Substitutions in a minibinder against an Acinetobacter SMI1/KNR4 family protein

The target is an SMI1/KNR4 family protein from Acinetobacter.

Target sequence: MDKYKIFNSAIVFVQSFNELNIAHEAYRGKEKDFSYFDSIKATKDIDPAWIFEEYSLKAESDLLPIGLGYSEHLTYFIDPSFKFYGGYDDYFCKIGDSVNSFFNNIFYEKNFIQL

Starting binder sequence: MTLAQQLSEALREALEGNPGIRRITVEVGGNVIEFPRDPDPPEPDDPEYAAARRLRRRLRRLERLLEAN

Backbone model:
């Protein structure tokens, strides 16, 4: 059995946004980027040791996977207070302090703060 | 404000405030909503007003889809 702690912000986020896929394209740079919100897939795609031994310590909070971005390289996390983070191996960042700021930061100008 | 409305507001802010975005495409529940920046053919009167009206209509559709689950 997984040792994840389920909290209300994650339940509400998943109820609203699970299976949501967002693709965004820029005029310059030619890059397409996809964010796919699927908590089951995001949980299966990451080694829990990264979360419990690294990311949660840096965030100073419990974290739950909620989705994937950057062509499934970055895992998105939510905490109990609707704060959002991203992680990929030893890279870990704060993405937003609200649902609005989270989506704004993943759509275009990424104001990710490495922790 | 609902979570769907927060996403809708973030989309509006991104599309209106960031001229480098060409398109955002949202897929949910088998529905696809595109938010292109490229205008439809010019409107007779005010193409920017017409584009803003189309954006608001599409955002409201997305909100309804998300709230219906």
């Amino acid at each position: 059995m997984d040792k994840y702690k389920i909290f209300n912000s994650a339940i509400v986020f998943v109820q609203s946004f699970n299976e949501l896929n967002i693709a965004h394209e820029a005029y310059r740079g030619k890059e397409k980027d996809f964010s796919y919100f699927d908590s089951i897939k995001a949980t299966k795609d990451i080694d829990p040791a990264w979360i419990f031994e690294e990311y949660s310590l840096k965030a100073e909070s419990d974290l739950l996977p909620i989705g994937l971005g950057y062509s499934e390289h970055l895992t998105y996390f939510i905490d109990p207070s609707f704060k959002f983070y991203g992680g990929y191996d030893d890279y870990f960042c704060k993405i937003g302090d609200s649902v609005n700021s989270f989506f704004n930061n993943i759509f275009y100008e990424k104001n990710f703060i490495q922790l | 404000m609902t979570l769907a409305q927060q996403l809708s507001e973030a989309l509006r802010e991104a599309l209106e405030g960031n001229p480098g975005i060409r398109r955002i495409t949202v897929e949910v529940g088998g529905n696809v909503i595109e938010f292109p920046r490229d205008p439809d053919p010019p409107e007779p009167d005010d193409p920017e007003y017409a584009a803003a009206r189309r954006l608001r209509r599409r955002l409201r559709r997305l909100e309804r889809l998300l709230e219906a689950n």

All structures and binding effects described here are computed, not measured.

The first variant, p.Pro19Val, replaces a binder loop proline that only grazes target Tyr27. It comes out far behind the starting design in the prediction. No reliable bound arrangement emerges, and since the proline makes so little contact, its likely role is to shape the loop.

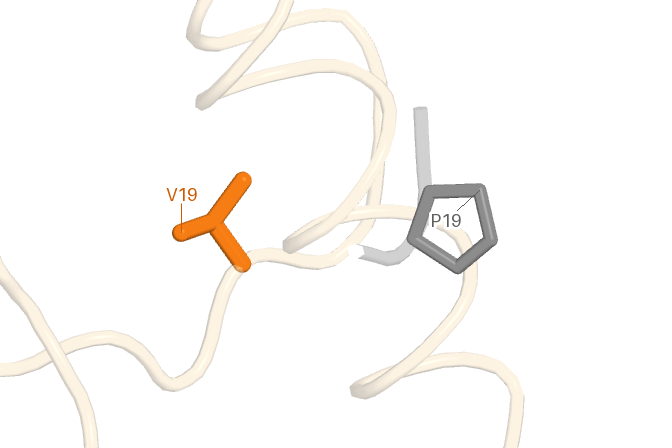
The p.Pro19Val variant is laid onto the earlier pose, with old side chains gray, new ones orange and target residues blue in the close-ups, though none is near enough to draw here. Each close-up shows one of several predicted models, with close polar atoms joined by dashes; the description keeps to bonds found in a majority of the models.

The next variant combines p.Gly20Asp, p.Asn31His and p.Asp38Glu. In the binder's loops, Gly20 forms a backbone hydrogen bond with target Tyr27, and Asp38 packs against and hydrogen-bonds to the same tyrosine. Binder Asn31, in the second strand, has no persistent contact. The modelled interface improves, and this becomes the working design. Asp20 keeps the backbone bond and adds a salt bridge to target Arg28, while His31 and Glu38 make no lasting contact. The charge pair may help, but no substitution is tested alone.

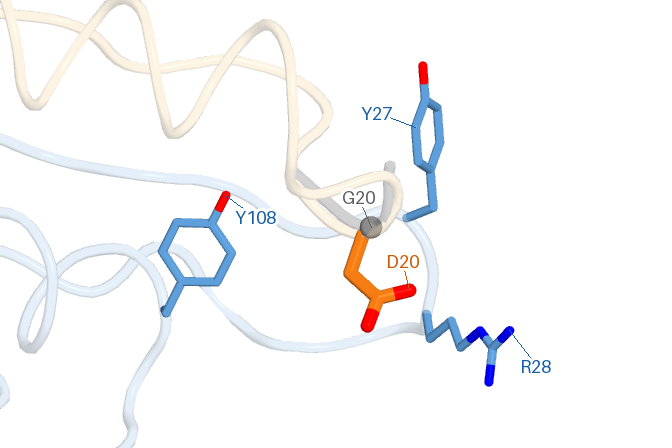
The p.Gly20Asp site is shown with target Tyr27, Arg28 and Tyr108.

Together, p.Asp20Val, p.Arg22Val and p.Arg23Asn replace that aspartate and two arginines in the binder's first strand, both of which form backbone bonds and salt bridges with target Glu25. The variant underperforms heavily in silico. It has no dependable pose, plausibly because the charge pairing is removed, although the three effects cannot be separated.

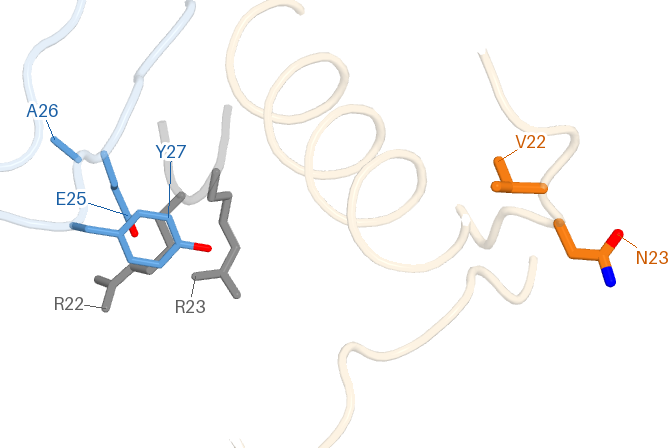
The p.Arg23Asn and p.Arg22Val sites are overlaid on the earlier pose beside target Glu25, Ala26 and Tyr27.

The substitution p.Pro42Asp alters a binder loop residue with no regular target contact. It comes out ahead in the prediction and is carried into the working design. Asp42 also stays off the target, though binder Asp20 now packs against target Arg28. The contacts offer no direct explanation.

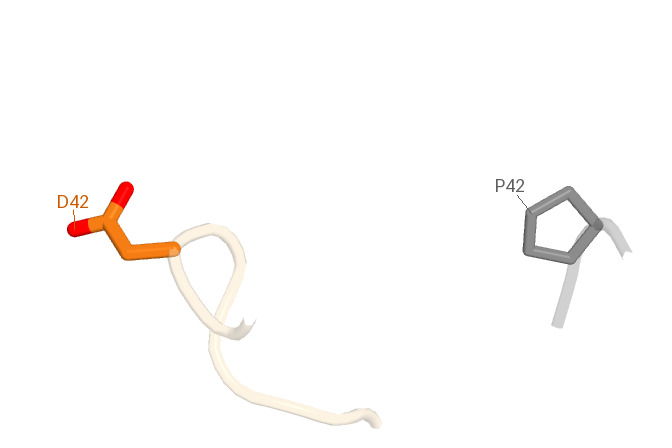
The p.Pro42Asp site is shown with the old binder laid onto the new pose and no target residue in range.

In the binder's first helix, p.Ala10Val and p.Glu13Leu replace an alanine lying against target Phe103 and Asn104 and a glutamate hydrogen-bonded to that asparagine. The modelled interface deteriorates. Val10 additionally reaches target Asn100 and Phe107, but Leu13 makes no stable contact. Binder Gln6 loses target Val99 and Asn100, and binder Leu3 loses target Phe82, while binder Asn69 gains a bond to the backbone of target Asn18. The bulkier valine may displace the helix, or the missing glutamate bond may be responsible.

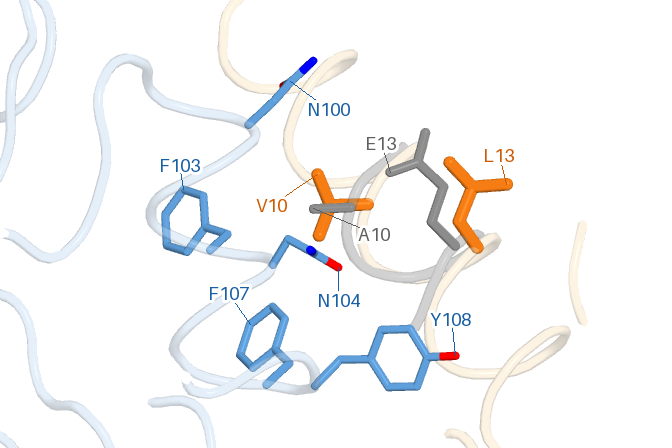
The p.Ala10Val and p.Glu13Leu sites appear with target Asn100, Phe103, Asn104, Phe107 and Tyr108.

With p.Arg37Gln, the binder gives up a loop arginine that rests on target Tyr27. The prediction is essentially unchanged, and the working design stands. Gln37 only brushes the ring, which suggests that this packing contributes little.

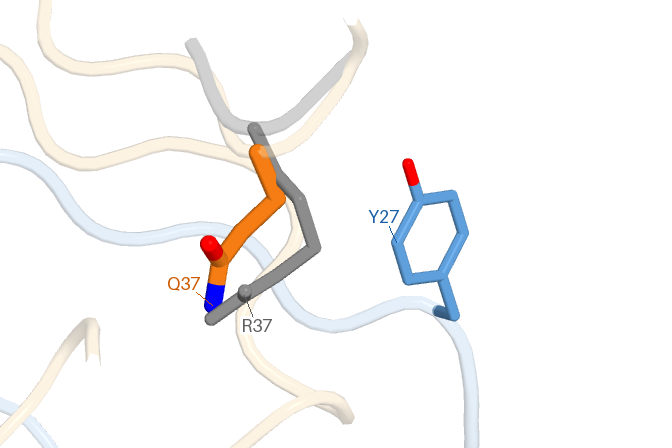
The p.Arg37Gln site is shown with target Tyr27.

Another variant pairs p.Ala14Arg with p.Arg22Leu. Binder Ala14, in the first helix, sits against target Phe107 and Tyr108, while binder Arg22 pairs with target Glu25 and packs along Ala26 and Tyr27. The variant falls far behind in the prediction. No convincing complex forms. A long, charged arginine may not fit against the aromatic rings, and leucine cannot make a salt bridge, so either could be the cause.

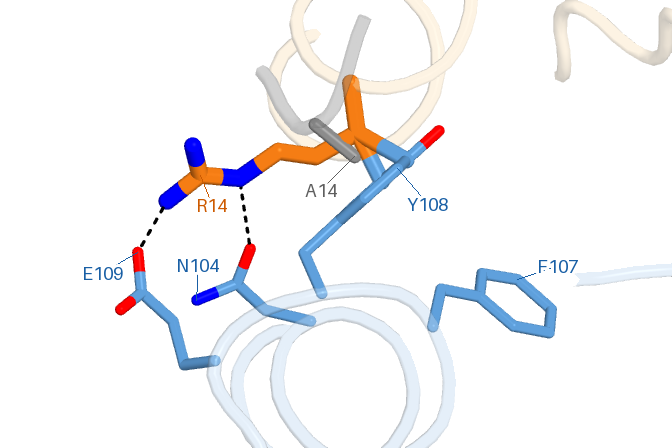
The p.Ala14Arg site is shown with target Asn104, Phe107, Tyr108 and Glu109.

The combination of p.Arg22His and p.Val26Asn changes the same arginine and a strand valine that packs on target Ile22. It underperforms by a wide margin in silico. The binder cannot be placed with confidence. Histidine is shorter and mostly uncharged, and asparagine brings a polar amide to a hydrophobic contact. Each variant lacking binder Arg22 has lost its pose, but always alongside other changes.

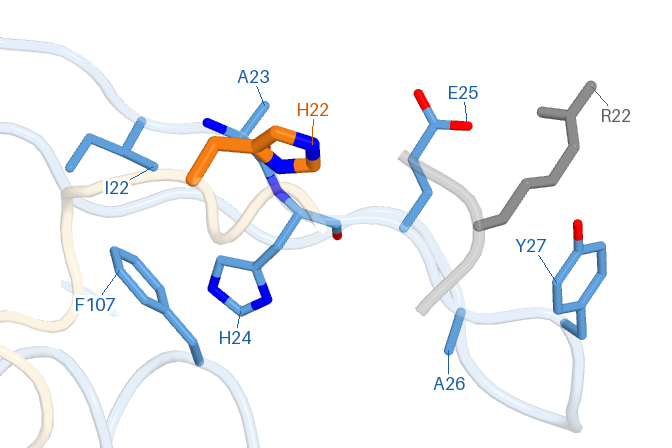
The p.Arg22His site is superimposed on the earlier pose near target His24, Glu25, Ala26 and Tyr27.

The substitutions p.Leu11Ile and p.Val32Thr affect a first-helix leucine touching target Phe107 and a second-strand valine with no sustained contact. This variant outperforms the working design in silico and replaces it. Ile11 still meets Phe107, and Thr32 stays off the target. Binder Leu7 trades target Phe107 for Ile22, and binder Glu13 gains a hydrogen bond to target Asn100, while binder Asp20 and Arg22 lose some packing. The helix may seat better, though neither substitution can be credited individually.

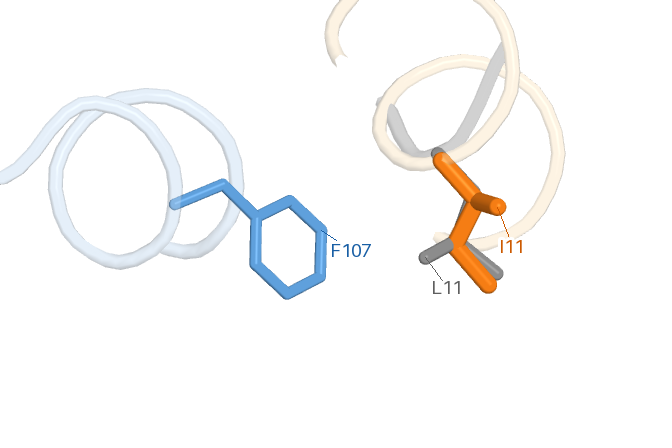
The p.Leu11Ile site is shown with target Phe107.

Next, p.Asp46Glu and p.Pro47Gly change a binder loop residue and the start of the second helix, neither in steady contact with the target. The variant comes out level in the prediction and is not adopted. The new residues also stay clear, consistent with a tolerant region outside the interface.

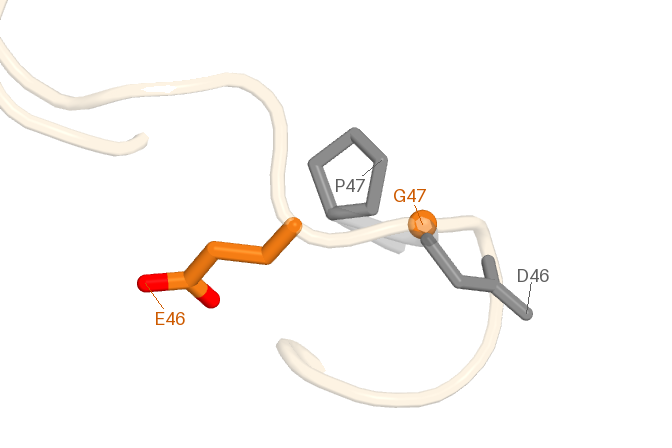
The p.Asp46Glu and p.Pro47Gly sites have no target residue close enough to draw.

A further variant carries p.Glu27Leu and p.Glu38Arg. Binder Glu27, in the first strand, makes a backbone bond with target Asn21, and binder Glu38 by now hydrogen-bonds to target Tyr27. The variant comes out behind in the prediction. Leu27 preserves the backbone bond, whereas Arg38 has no consistent contact. The lost tyrosine bond may matter, as may the loss of negative charge.

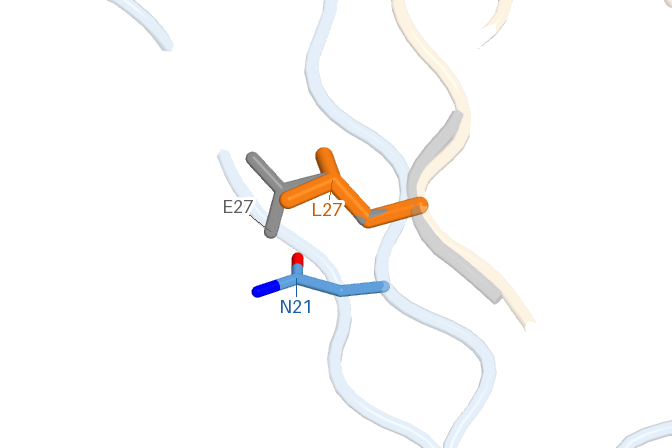
The p.Glu27Leu site is shown with target Asn21.

On its own, p.Glu27Val changes the same strand position opposite target Asn21. The modelled interface deteriorates. The backbone bond survives, so the contacts do not account for the result. Since both leucine and valine appear in poorer variants, a polar or acidic side chain may suit this site better.

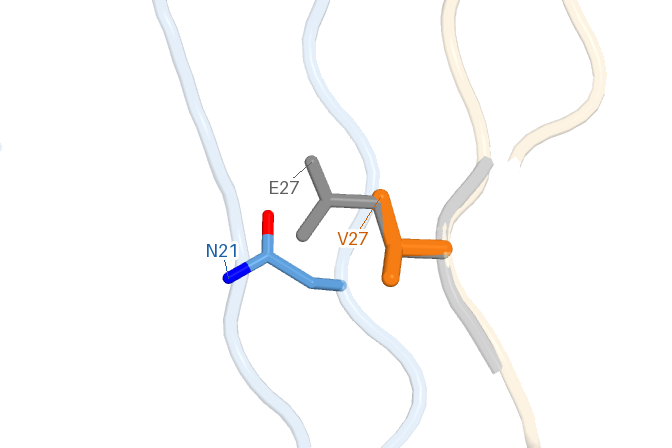
The p.Glu27Val site is shown with target Asn21.

In p.Ile21Leu, a binder loop isoleucine that packs on target Phe107 becomes its isomer. The variant performs about equally in silico and is not retained. Leu21 only skims target His24, Glu25, Tyr27 and Phe107. Binder Leu7 regains target Phe107, and binder Ala14 and Gly17 engage target Tyr108 as binder Glu13 releases it, so the shifts may cancel out.

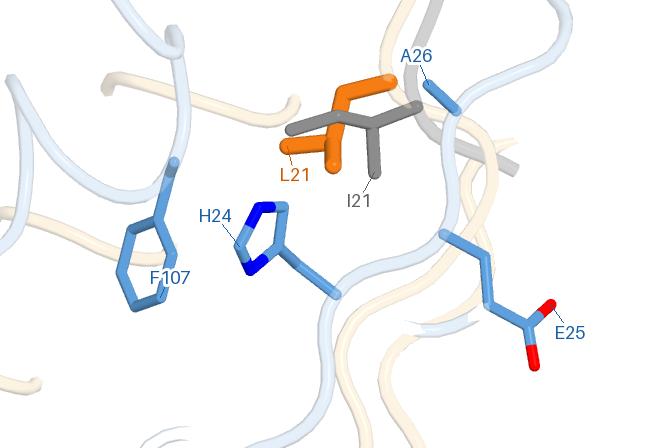
The p.Ile21Leu site appears with target His24, Glu25, Ala26 and Phe107.

The substitution p.Asn18Met replaces a binder loop asparagine that lies against target Tyr108 and hydrogen-bonds to it through its own backbone. The variant underperforms severely in silico. No trustworthy pose results. Methionine has the same backbone atoms, so the asparagine's short polar side chain probably helps hold the turn in shape.

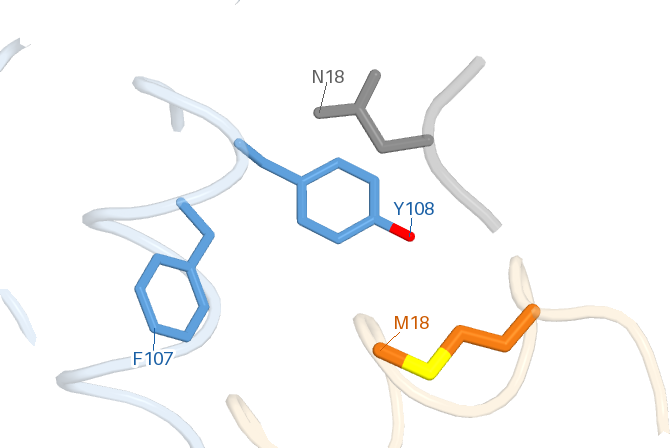
The p.Asn18Met site is laid onto the earlier pose with target Phe107 and Tyr108.

In the binder's second helix, p.Leu66Ala shortens a side chain that packs on target Phe17. It comes out behind in the prediction. Ala66 scarcely reaches target Gln15, Ser16 and Phe17. Binder Val28 loses target Leu20 and binder Leu7 loses target Ile22, although binder Leu3, Ile11 and Ile24 pick up other packing. Alanine is probably too small to cover this hydrophobic patch.

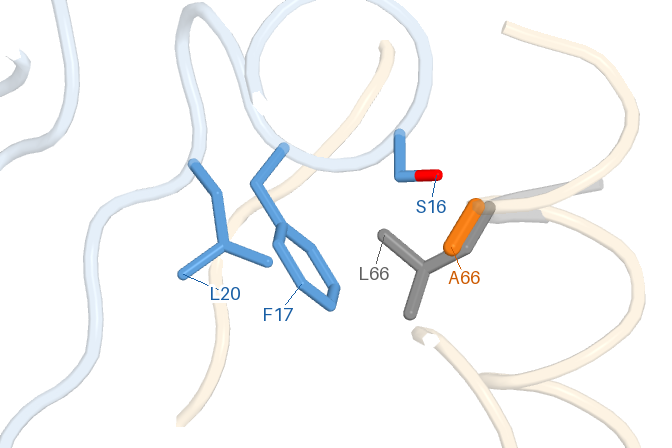
The p.Leu66Ala site is shown with target Ser16, Phe17 and Leu20.

Pairing p.Ile21Leu with p.Ile24Leu changes a loop residue and a strand residue of the binder that both touch target Phe107. The modelled interface holds steady, and the working design is kept. Both leucines pack on target His24, and Leu24 retains Phe107, while binder Leu7, Ala14 and Asn18 add contacts with target Phe107 or Tyr108. Either isomer appears to supply suitable hydrophobic bulk.

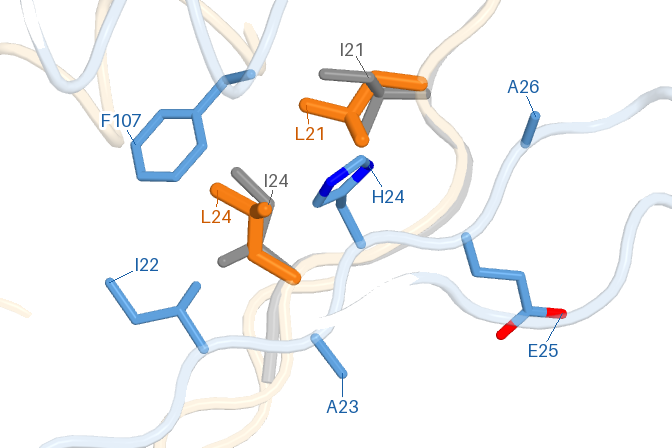
The p.Ile24Leu and p.Ile21Leu sites appear with target Ile22, His24 and Phe107 and their neighbours.

The variant p.Ile11Glu replaces the binder's first-helix isoleucine lying against target Phe107. It comes out far behind in the prediction. The complex has no credible pose, probably because burying a carboxylate beside an aromatic ring is costly where leucine and isoleucine both fit.

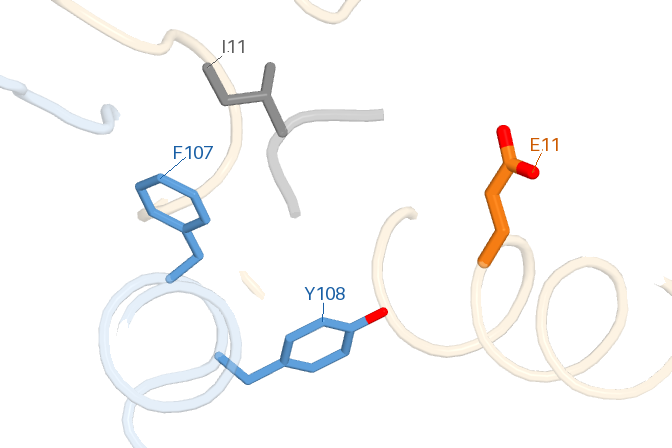
The p.Ile11Glu site is overlaid on the earlier pose with target Phe107 and Tyr108.

In the same helix, p.Glu9Asp shortens a glutamate in marginal contact with target Asn100. The variant draws level in silico and is not adopted. Asp9 is just as peripheral and keeps the charge, which likely explains the tolerance.

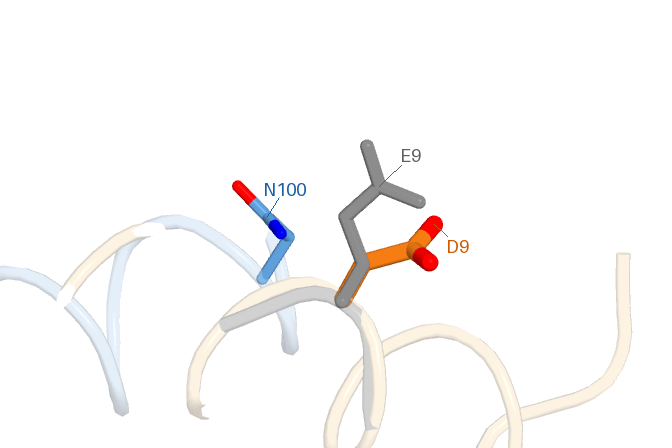
The p.Glu9Asp site is shown with target Asn100.

The substitution p.Glu13Gln neutralizes a binder glutamate that hydrogen-bonds to target Asn100 and Asn104 and, through its backbone, to target Tyr108. The modelled interface is about the same, so the working design stays. Gln13 keeps all these bonds, suggesting that hydrogen bonding matters more here than charge.

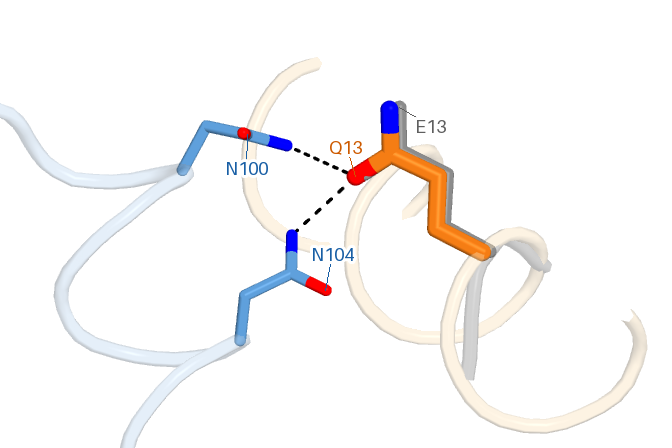
The p.Glu13Gln site is shown with target Asn100 and Asn104.

The best design overall carries p.Leu11Ile, p.Gly20Asp, p.Asn31His, p.Val32Thr, p.Asp38Glu and p.Pro42Asp. It far outperforms the starting design in silico, and its interface is predicted with confidence.

Final binder sequence: MTLAQQLSEAIREALEGNPDIRRITVEVGGHTIEFPREPDPDEPDDPEYAAARRLRRRLRRLERLLEAN

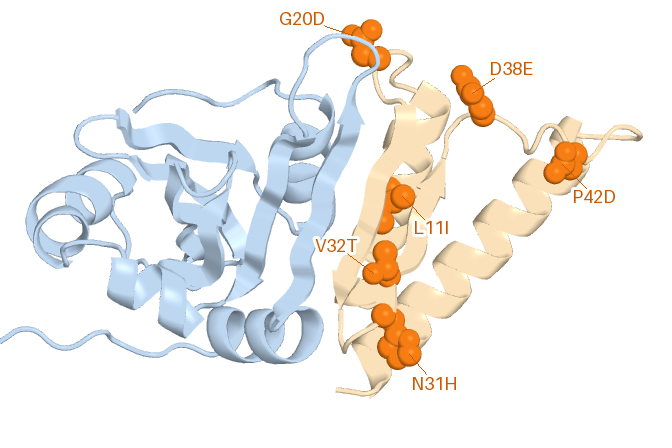
The final complex shows the target in pale blue, the binder in pale orange and the side chains that differ from the start as orange spheres.

Against this target, the predictions favor a binder that covers a hydrophobic face and pairs with the adjoining strand. Binder Leu3, Leu7, Ile11, Ile21, Ile24, Val26, Val28 and Leu66 supply aliphatic packing around target Phe17, Leu20, Ile22, Phe103 and Phe107, with small alanines at binder positions 10 and 14. Backbone bonds run along target Asn21, Ala23, Glu25 and Tyr27. Binder Arg22 and Arg23 complement target Glu25, and glutamate or glutamine at binder position 13 suits target Asn100 and Asn104. Binder Asp20 and Glu38 bond to target Tyr27, although the salt bridge to target Arg28 does not persist.

The predictions disfavor a charge at binder position 11, a small residue at 66, a hydrophobic one at 27, methionine in place of Asn18 and valine in place of Pro19. Removing the strand arginines or enlarging the helix alanines also looks unfavorable, though that evidence comes only from combined substitutions.